# Redesigning a minibinder for a NifU N-terminal domain protein

The target was a bacterial NIF system FeS cluster assembly NifU N-terminal domain-containing protein.

Target sequence: MMLDGLYQEIILDHYKNPHGRGLRDPFDGEAHHVNPTCGDEITVRVNSDLSEISYDGLGCSISQASASVLHELLQGKDAASVAEIHHSFVELMQSRGQIEPDEEVLGDGIAFAGVAKFPARVKCALLPWMAFKDAAVRAGVDVGASPEVKA

Starting binder: QSKIERLAKLAYDKNQFPLLTILPVEIAQEIIDYAFETATKKQRKRLINNLKAEVKEYEAAGSDYEDELEMVRFLKEMIKKYQ

A model of the two together, with the target as the first chain:
Amino acid sequence: MMLDGLYQEIILDHYKNPHGRGLRDPFDGEAHHVNPTCGDEITVRVNSDLSEISYDGLGCSISQASASVLHELLQGKDAASVAEIHHSFVELMQSRGQIEPDEEVLGDGIAFAGVAKFPARVKCALLPWMAFKDAAVRAGVDVGASPEVKA
Amino acid sequence: QSKIERLAKLAYDKNQFPLLTILPVEIAQEIIDYAFETATKKQRKRLINNLKAEVKEYEAAGSDYEDELEMVRFLKEMIKKYQ
């Protein structure tokens, strides 16, 4: 089976048929992030119980598809599940393509395994996820138990 | 071939072009060659600009990843071939 072809179609579908695009009111937290290298930008809104996540932005197909996957995976989940999924996606993007993603955790996010091989494109993929974490913190939700382990 | 025609349209849009650059270079080459073959004058200029922008993006990242170095080399070859 041609895994690269399947991943390409997943990314394209999310780009063309985005989930959760369109900023919604009311919200409890909002963050705006810009990738200074390529100029991609996103605004993410969340409410404190995570029942409503919305975004809008401008950018390449990779950042836009990533935002759509984020919405599909995180909308309506509890904070513990959100933290697990967020950590897993960030870990995949930082893996240099060396890890095999778990579809049960990441769903369509597994399509970004190929992006992880290209550090220039990792920034595009992570932009919505960093903006979401910032917006969630502003909404009083702890989704950022990221283990920073120092030797 | 019909798949190549659909994907070639991505080449003319700066926001969609990066999706081609994460494909195997053999496939990306087939698509980009087709895009140049069928491009209008404006589309050709956009495609050249998109290629150059991607080279700049990848070089700014400063990666020594083999896949990224291969892609940069490929993109430069396409610029040389068609500009």
């Amino acid at each position: 089976m041609m895994l690269d072809g399947l991943y390409q179609e997943i990314i394209l579908d999310h780009y063309k048929n985005p989930h959760g695009r369109g900023l919604r009111d009311p919200f409890d937290g909002e963050a705006h992030h810009v990738n200074p290298t390529c100029g991609d930008e996103i605004t993410v809104r969340v409410n404190s119980d995570l029942s409503e996540i919305s975004y809008d932005g401008l950018g390449c197909s990779i950042s836009q598809a990533s935002a759509s996957v984020l919405h599909e995976l995180l909308q309506g989940k509890d904070a513990a599940s959100v933290a697990e999924i967020h950590h897993s996606f960030v870990e995949l993007m930082q893996s240099r393509g060396q890890i095999e993603p778990d579809e049960e955790v990441l769903g369509d996010g597994i399509a970004f395994a190929g992006v992880a091989k290209f550090p220039a494109r990792v920034k595009c993929a992570l932009l919505p996820w960093m903006a979401f974490k910032d917006a969630a913190v502003r909404a009083g939700v702890d989704v950022g138990a990221s283990p920073e382990v120092k030797a | 071939q019909s798949k190549i025609e659909r994907l070639a349209k991505l080449a003319y849009d700066k926001n969609q072009f990066p999706l081609l650059t994460i494909l195997p270079v053999e496939i990306a080459q087939e698509i980009i060659d087709y895009a140049f073959e069928t491009a209008t004058k404006k589309q050709r200029k956009r495609l050249i600009n998109n290629l150059k922008a991607e080279v700049k993006e990848y070089e700014a990242a400063g990666s020594d990843y083999e896949d990224e170095l291969e892609m940069v080399r490929f993109l430069k070859e396409m610029i040389k071939k068609y500009q």

All structures here were computed rather than measured, so read every effect on binding as a prediction.

## Ile22Leu

Ile22Leu probably impaired binding severely, according to the prediction. Ile22, on the binder's second helix, had rested against the target's Phe118, but with leucine no reliable bound arrangement emerged. The two side chains differ in branching rather than size, which suggests that shape mattered here.

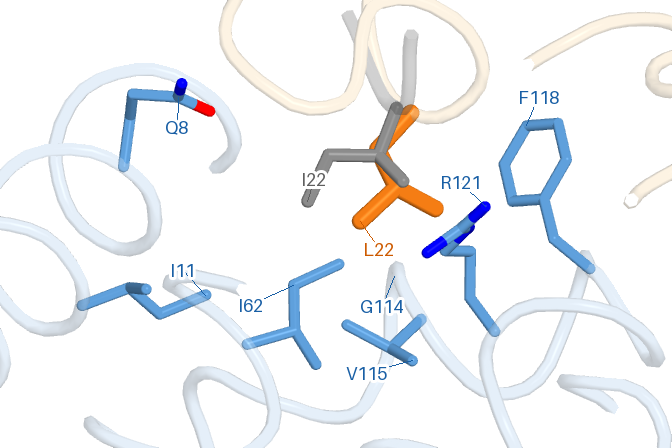
Ile22Leu laid onto the earlier pose near target Val115 and Phe118, with the old side chain gray, the new one orange and target residues blue. Throughout, dashed lines are the polar contacts of just the one model drawn; the text counts only contacts that most of the models share.

## Leu10Glu/Ile22Thr

Basically, Leu10Glu/Ile22Thr pushed predicted binding far downward. The original residues had touched the target's Leu12 and Phe118, respectively, and the variant could not be placed with confidence. Putting a charge beside Leu12 may have been costly, though neither change was isolated.

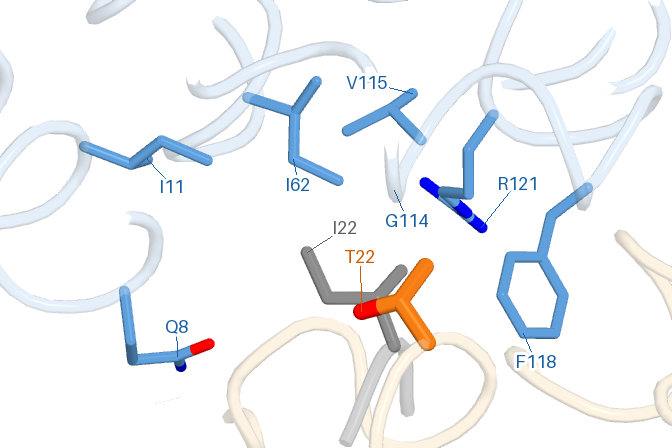
Ile22Thr laid onto the earlier pose, near target Gln8, Val115 and Phe118.

## Ala61Asp

Ala61Asp was flagged as probably looser in the model than the working design. Ala61, on the binder's fourth helix, had sat against target Ala120. Aspartate left the binding mode uncertain, perhaps because this version of the interface could not accommodate a larger, charged group.

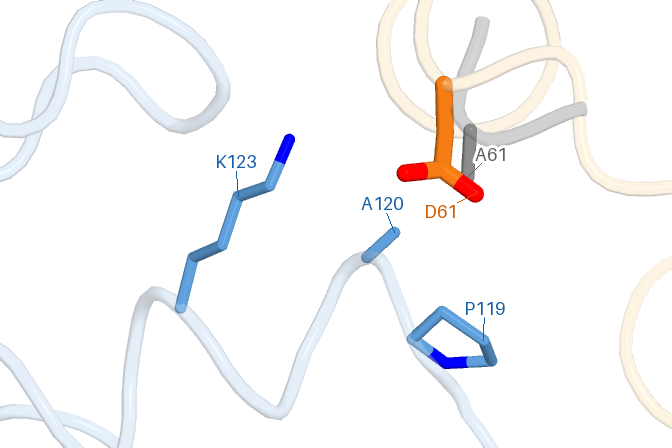
Ala61Asp beside target Pro119, Ala120 and Lys123.

## Ile22Thr/Ala61Asp

Carrying Ile22Thr/Ala61Asp, the modeled complex appeared far less stable than the working design. Nonpolar residues facing the target's Phe118 and Ala120 both became polar, and no convincing fit remained. The drop exceeded that of Ala61Asp alone, suggesting that threonine added a cost in this setting.

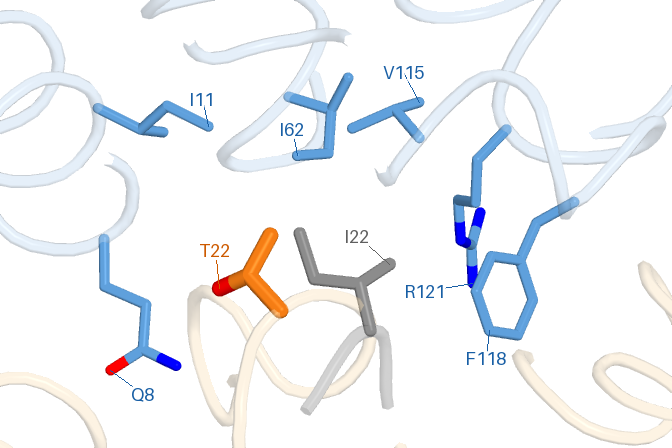
Ile22Thr among target Ile11, Val115 and Phe118.

## Leu19His/Tyr65Ile

Leu19His/Tyr65Ile was predicted to impair binding. Binder Leu19 had lain against target Ile11 and Leu12, with a backbone hydrogen bond to Gln8. Binder Tyr65 had hydrogen-bonded to target Arg96 and touched Lys117 and Pro119. Either set of contacts could have suffered, but the variant's placement was too uncertain to tell.

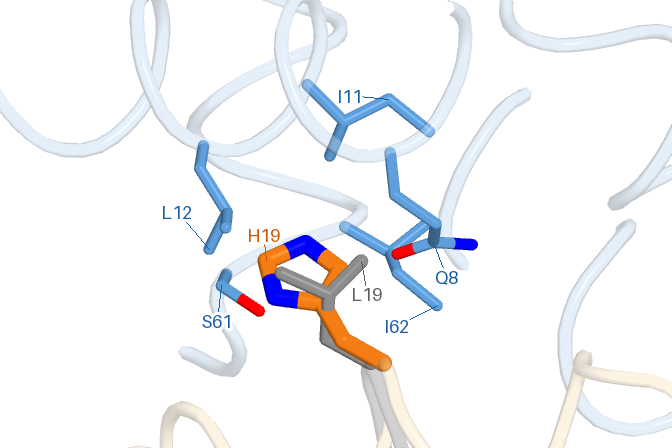
Leu19His near target Gln8, Ile11 and Leu12.

## Glu57Gln

Glu57Gln pushed expected binding downward. Binder Glu57 had leaned on target Cys38, and removing its charge left no dependable model of the complex. Glutamine is nearly the same size, so that contact does not explain the loss.

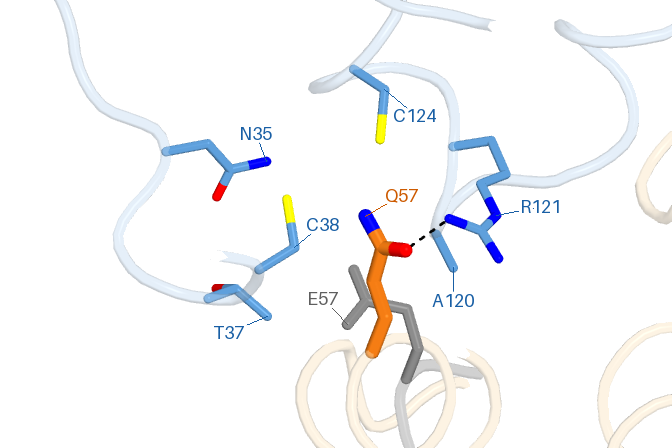
Glu57Gln near target Thr37, Cys38 and Arg121.

## Leu23Met/Pro24Glu

The prediction flagged Leu23Met/Pro24Glu as probably looser than the working design. In this binder loop, Leu23 had touched target Gln8, while Pro24 had no lasting partner. The variant found no clear position on the target, possibly because two more flexible residues loosened the loop.

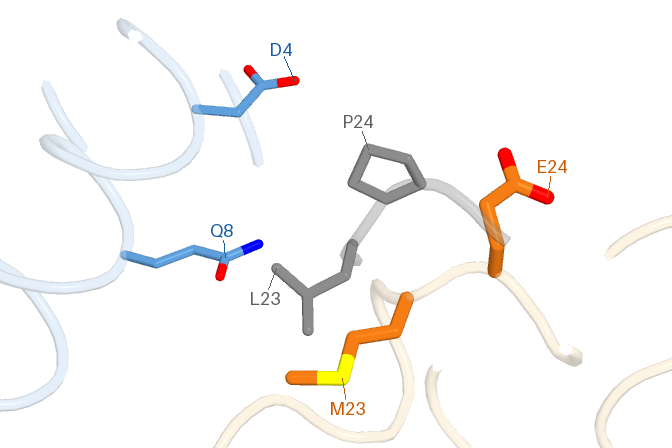
Leu23Met and Pro24Glu with target Asp4 and Gln8.

## Leu19Thr/Glu57Gln

With Leu19Thr/Glu57Gln, the computed complex appeared less stable than the working design. Binder Thr19 still reached target Gln8 and Leu12, but lost leucine's contact with Ile11 and the backbone hydrogen bond to Gln8. Binder Gln57 stayed against target Cys38, while binder Asp67 left target Phe118. Glu57Gln had already hurt alone, so threonine's share was unclear.

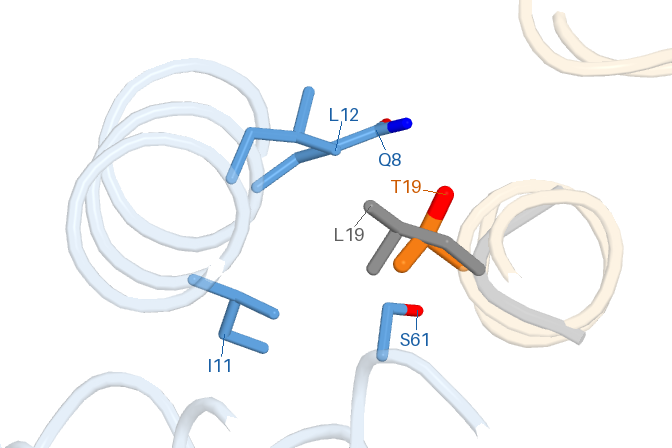
Leu19Thr facing target Gln8, Ile11 and Leu12.

## Glu57Arg

Glu57Arg probably made no difference to predicted binding, and the starting sequence remained the working design. The contact with target Cys38 gave way to a positive charge near target Arg121. Like charges should repel, so the contacts do not explain why arginine was tolerated when glutamine was not.

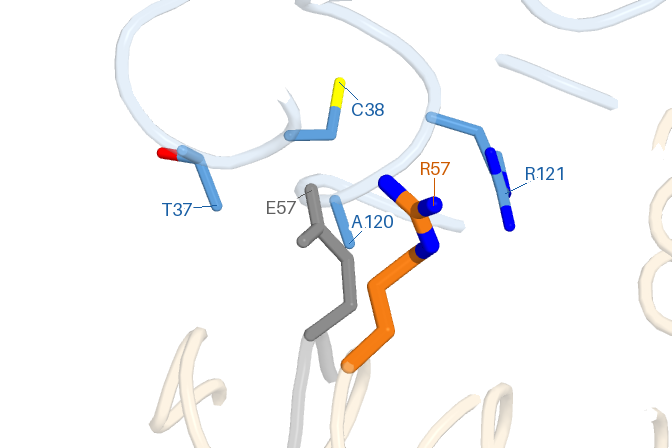
Glu57Arg near target Cys38 and Arg121.

## Gln16His/Pro18Ile/Asp64Val

Basically, Gln16His/Pro18Ile/Asp64Val moved modeled binding downward. Binder Gln16 and Pro18 had met target Tyr15 and Arg121, respectively, while Asp64 sat in a binder loop without a consistent contact. No trustworthy complex emerged. Replacing proline may have reshaped the second helix, but the three effects could not be separated.

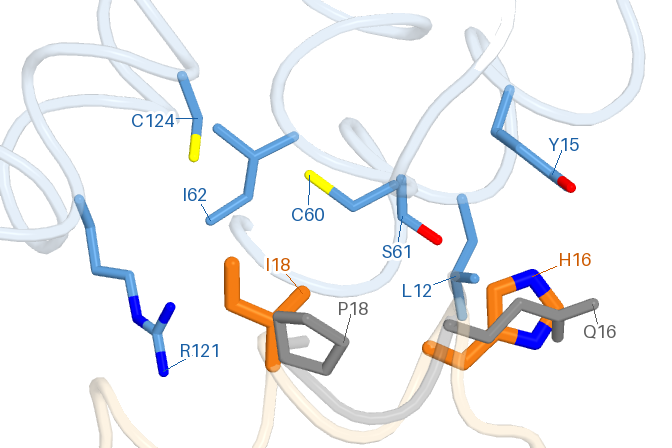
Pro18Ile and Gln16His near target Tyr15, Cys60 and Arg121.

## Thr21Ala/Ile22Thr/Leu23Phe

Thr21Ala/Ile22Thr/Leu23Phe registered as probably far tighter in the prediction, and it became the working design. The partners hardly changed: binder Ala21 grazed target Phe118, Thr22 rested against that ring, and Phe23 met target Gln8. Elsewhere, binder Pro18 gained target Cys60, and binder Asp67 lost Phe118.

Ile22Thr had appeared in two much poorer variants, so its effect may depend on its neighbors. Alanine favors helices and phenylalanine offers a broad packing surface, but no single change could be credited.

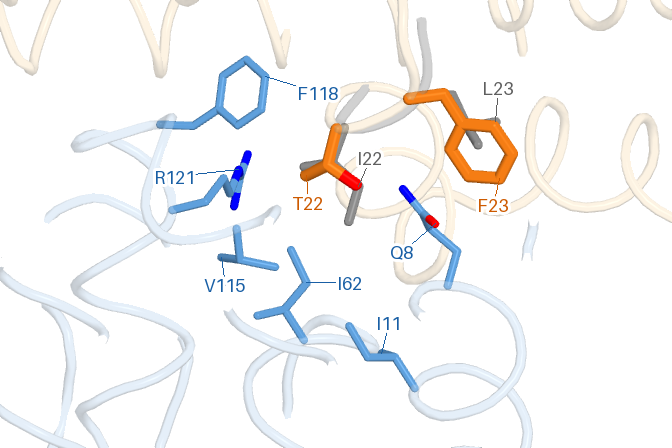
Ile22Thr and Leu23Phe near target Gln8, Val115 and Phe118.

## Gln16Arg/Ser63Asn

Carrying Gln16Arg/Ser63Asn, the predicted complex appeared far less stable than the working design. Binder Arg16 kept the contact with target Tyr15, but Asn63 lost serine's hold on target Pro119, and binder Asn15 no longer packed against target Cys60. Losing packing in two separate patches may account for the drop.

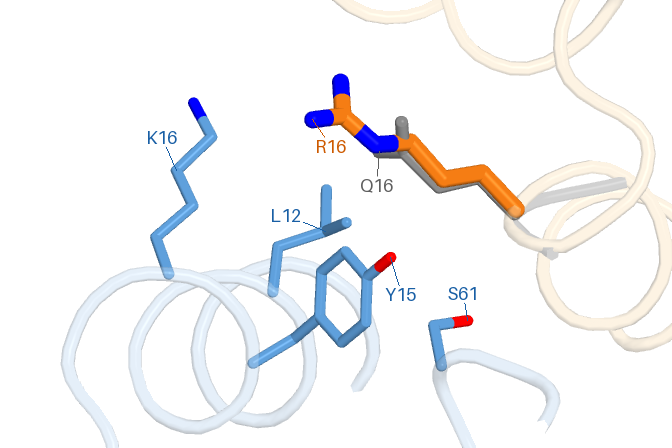
Gln16Arg near target Leu12, Tyr15 and Lys16.

## Leu7Tyr/Glu57Pro

Leu7Tyr/Glu57Pro was predicted to impair binding severely. Binder Leu7 had made no lasting contact, whereas Glu57 had touched target Cys38. The variant could not be positioned reliably. Proline lacks the backbone hydrogen that a helix needs, making distortion of the fourth helix a plausible cause.

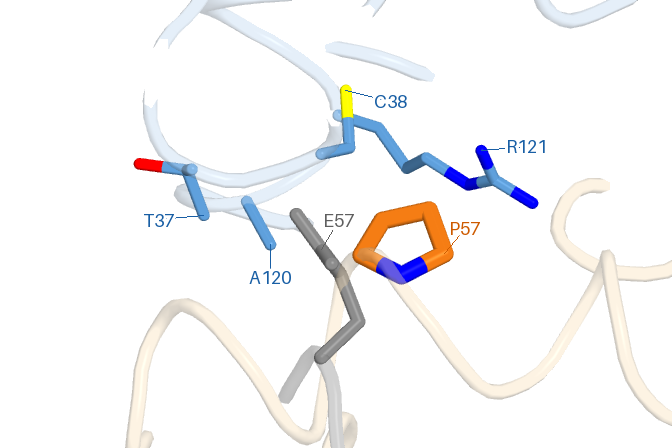
Glu57Pro beside target Thr37 and Cys38.

## Asn15Ser/Glu57Pro

Asn15Ser/Glu57Pro drove computed binding sharply downward. Binder Asn15 had packed against target Cys60 and formed backbone hydrogen bonds with Ser61, and the new bound arrangement was uncertain. Proline was the shared suspect in this variant and the previous one, although the shorter serine may also have contributed.

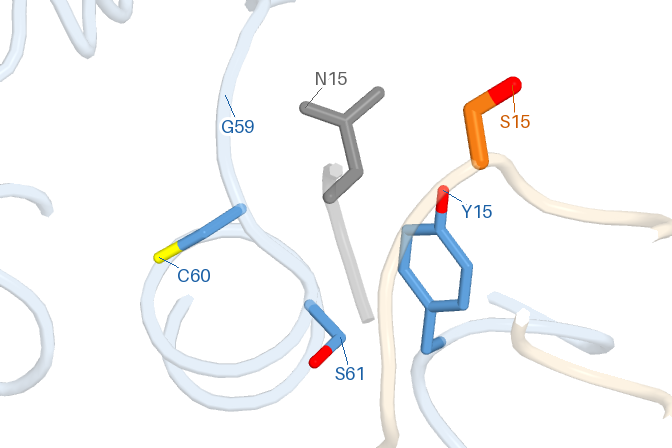
Asn15Ser laid onto the earlier pose, near target Cys60 and Ser61.

## Glu68Gln

Glu68Gln was flagged as probably tighter in the model than the working design, and it was kept. On the binder's fifth helix, glutamine preserved the contact with target Pro119 and the hydrogen bond to Ala120's backbone, but let go of Phe118. Binder Asp67 regained that ring, and binder Ile27 reached target Asp4.

A neutral amide is generally cheaper to bury than a carboxylate, which may be why it suited this largely nonpolar patch.

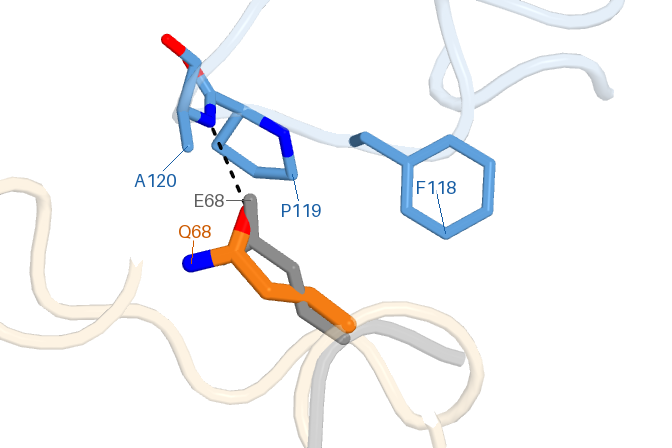
Glu68Gln beside target Phe118, Pro119 and Ala120.

## Leu7Phe/Ala61Asp

With Leu7Phe/Ala61Asp, the modeled complex appeared more stable than the working design, and both changes were carried forward. Binder Leu7 had only brushed target Glu9, whereas phenylalanine lay against both Gln8 and Glu9. Binder Asp61 kept target Ala120, added Pro119 and formed a salt bridge with Lys123. Binder Tyr58 also gained target Arg121, while Asp67 again left target Phe118.

Ala61Asp had hurt the starting design. The intervening changes may have positioned it to reach the lysine, or Phe7 may have outweighed its cost.

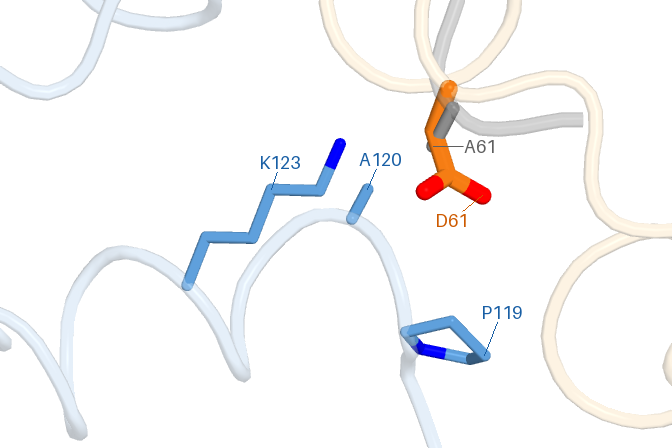
Ala61Asp with target Pro119, Ala120 and Lys123.

## Gln16Val/Thr38Ile

Gln16Val/Thr38Ile probably improved binding, by the prediction, and the pair joined the working design. Binder Val16 retained target Tyr15 and added Leu12, a sensible match for a nonpolar side chain. Binder Glu57 traded packing for a hydrogen bond with target Thr37, and Tyr65 recovered its hydrogen bond to target Arg96. Position 38, on the binder's third helix, had no persistent target contact before or after, though an indirect effect remained possible.

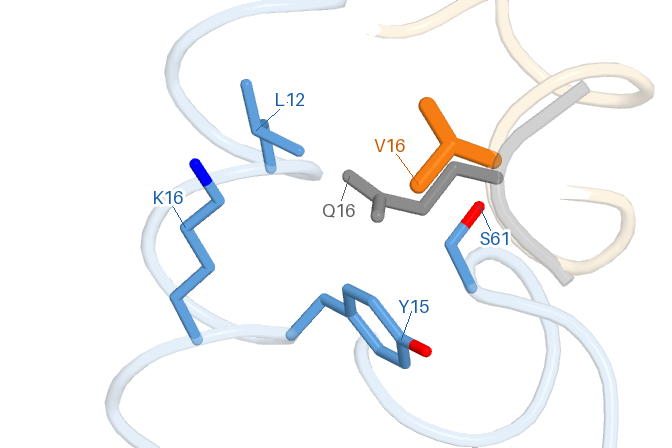
Gln16Val beside target Leu12 and Tyr15.

## Val16Ile/Glu54Asn

Basically, Val16Ile/Glu54Asn left predicted binding where it was, and the pair was not kept. Isoleucine touched target Leu12 and Tyr15 just as valine had. At binder position 54, a salt bridge to target Arg121 became a hydrogen bond. Binder Glu57 gave up its bond to target Thr37 and formed a salt bridge with that arginine, perhaps compensating. Binder Pro18 and Asp67 also picked up target Cys60 and Phe118, respectively.

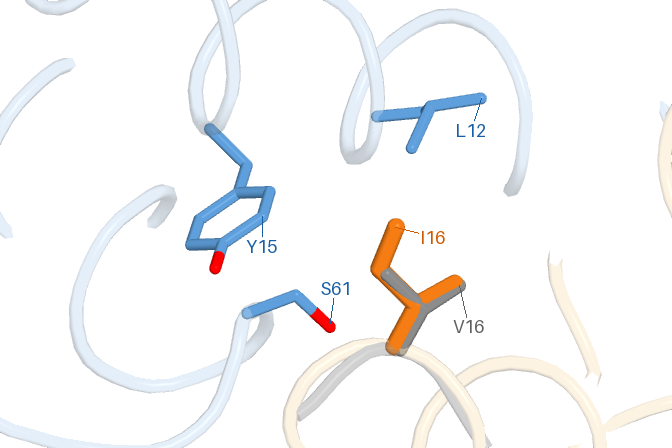
Val16Ile near target Leu12, Tyr15 and Ser61.

## The final design

The best design combined Leu7Phe/Gln16Val/Thr21Ala/Ile22Thr/Leu23Phe/Thr38Ile/Ala61Asp/Glu68Gln. It was predicted to bind far better than the start, with a confidently modeled interface.

Final binder: QSKIERFAKLAYDKNVFPLLATFPVEIAQEIIDYAFEIATKKQRKRLINNLKAEVKEYEADGSDYEDQLEMVRFLKEMIKKYQ

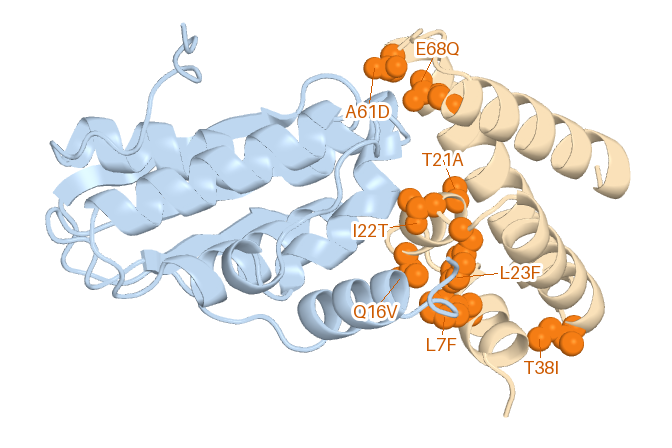
The final complex, with the target pale blue, the binder pale orange and side chains that differ from the start as orange spheres.

## What this target wants from a binder

The predictions favored nonpolar side chains along the target helix running through Gln8, Ile11, Leu12 and Tyr15. Binder Phe7, Leu10, Val16, Leu19 and Phe23 supplied that surface, and isoleucine also seemed acceptable at position 16. Binder Thr22 linked this helix to a second patch, hydrogen-bonding to target Gln8 while touching Val115 and Phe118, though it was favored only alongside Ala21 and Phe23.

Around target Phe118, Pro119 and Ala120, the models favored aromatic binder residues at 58 and 65, a small serine at 63 and neutral glutamine at 68, the only gain traced to a single change. Polar anchors completed the interface: binder Asn15 with target Ser61, and the binder's acidic Glu54 and Asp61 with target Arg121 and Lys123.

The predictions disfavored leucine at binder position 22 and glutamine at 57 in the starting design. They also went against combinations that put proline in the fourth helix, made positions 10 or 19 polar, or paired Arg16 with Asn63. Context mattered, however: Thr22 and Asp61 both appeared in losing variants before ending up in the best design.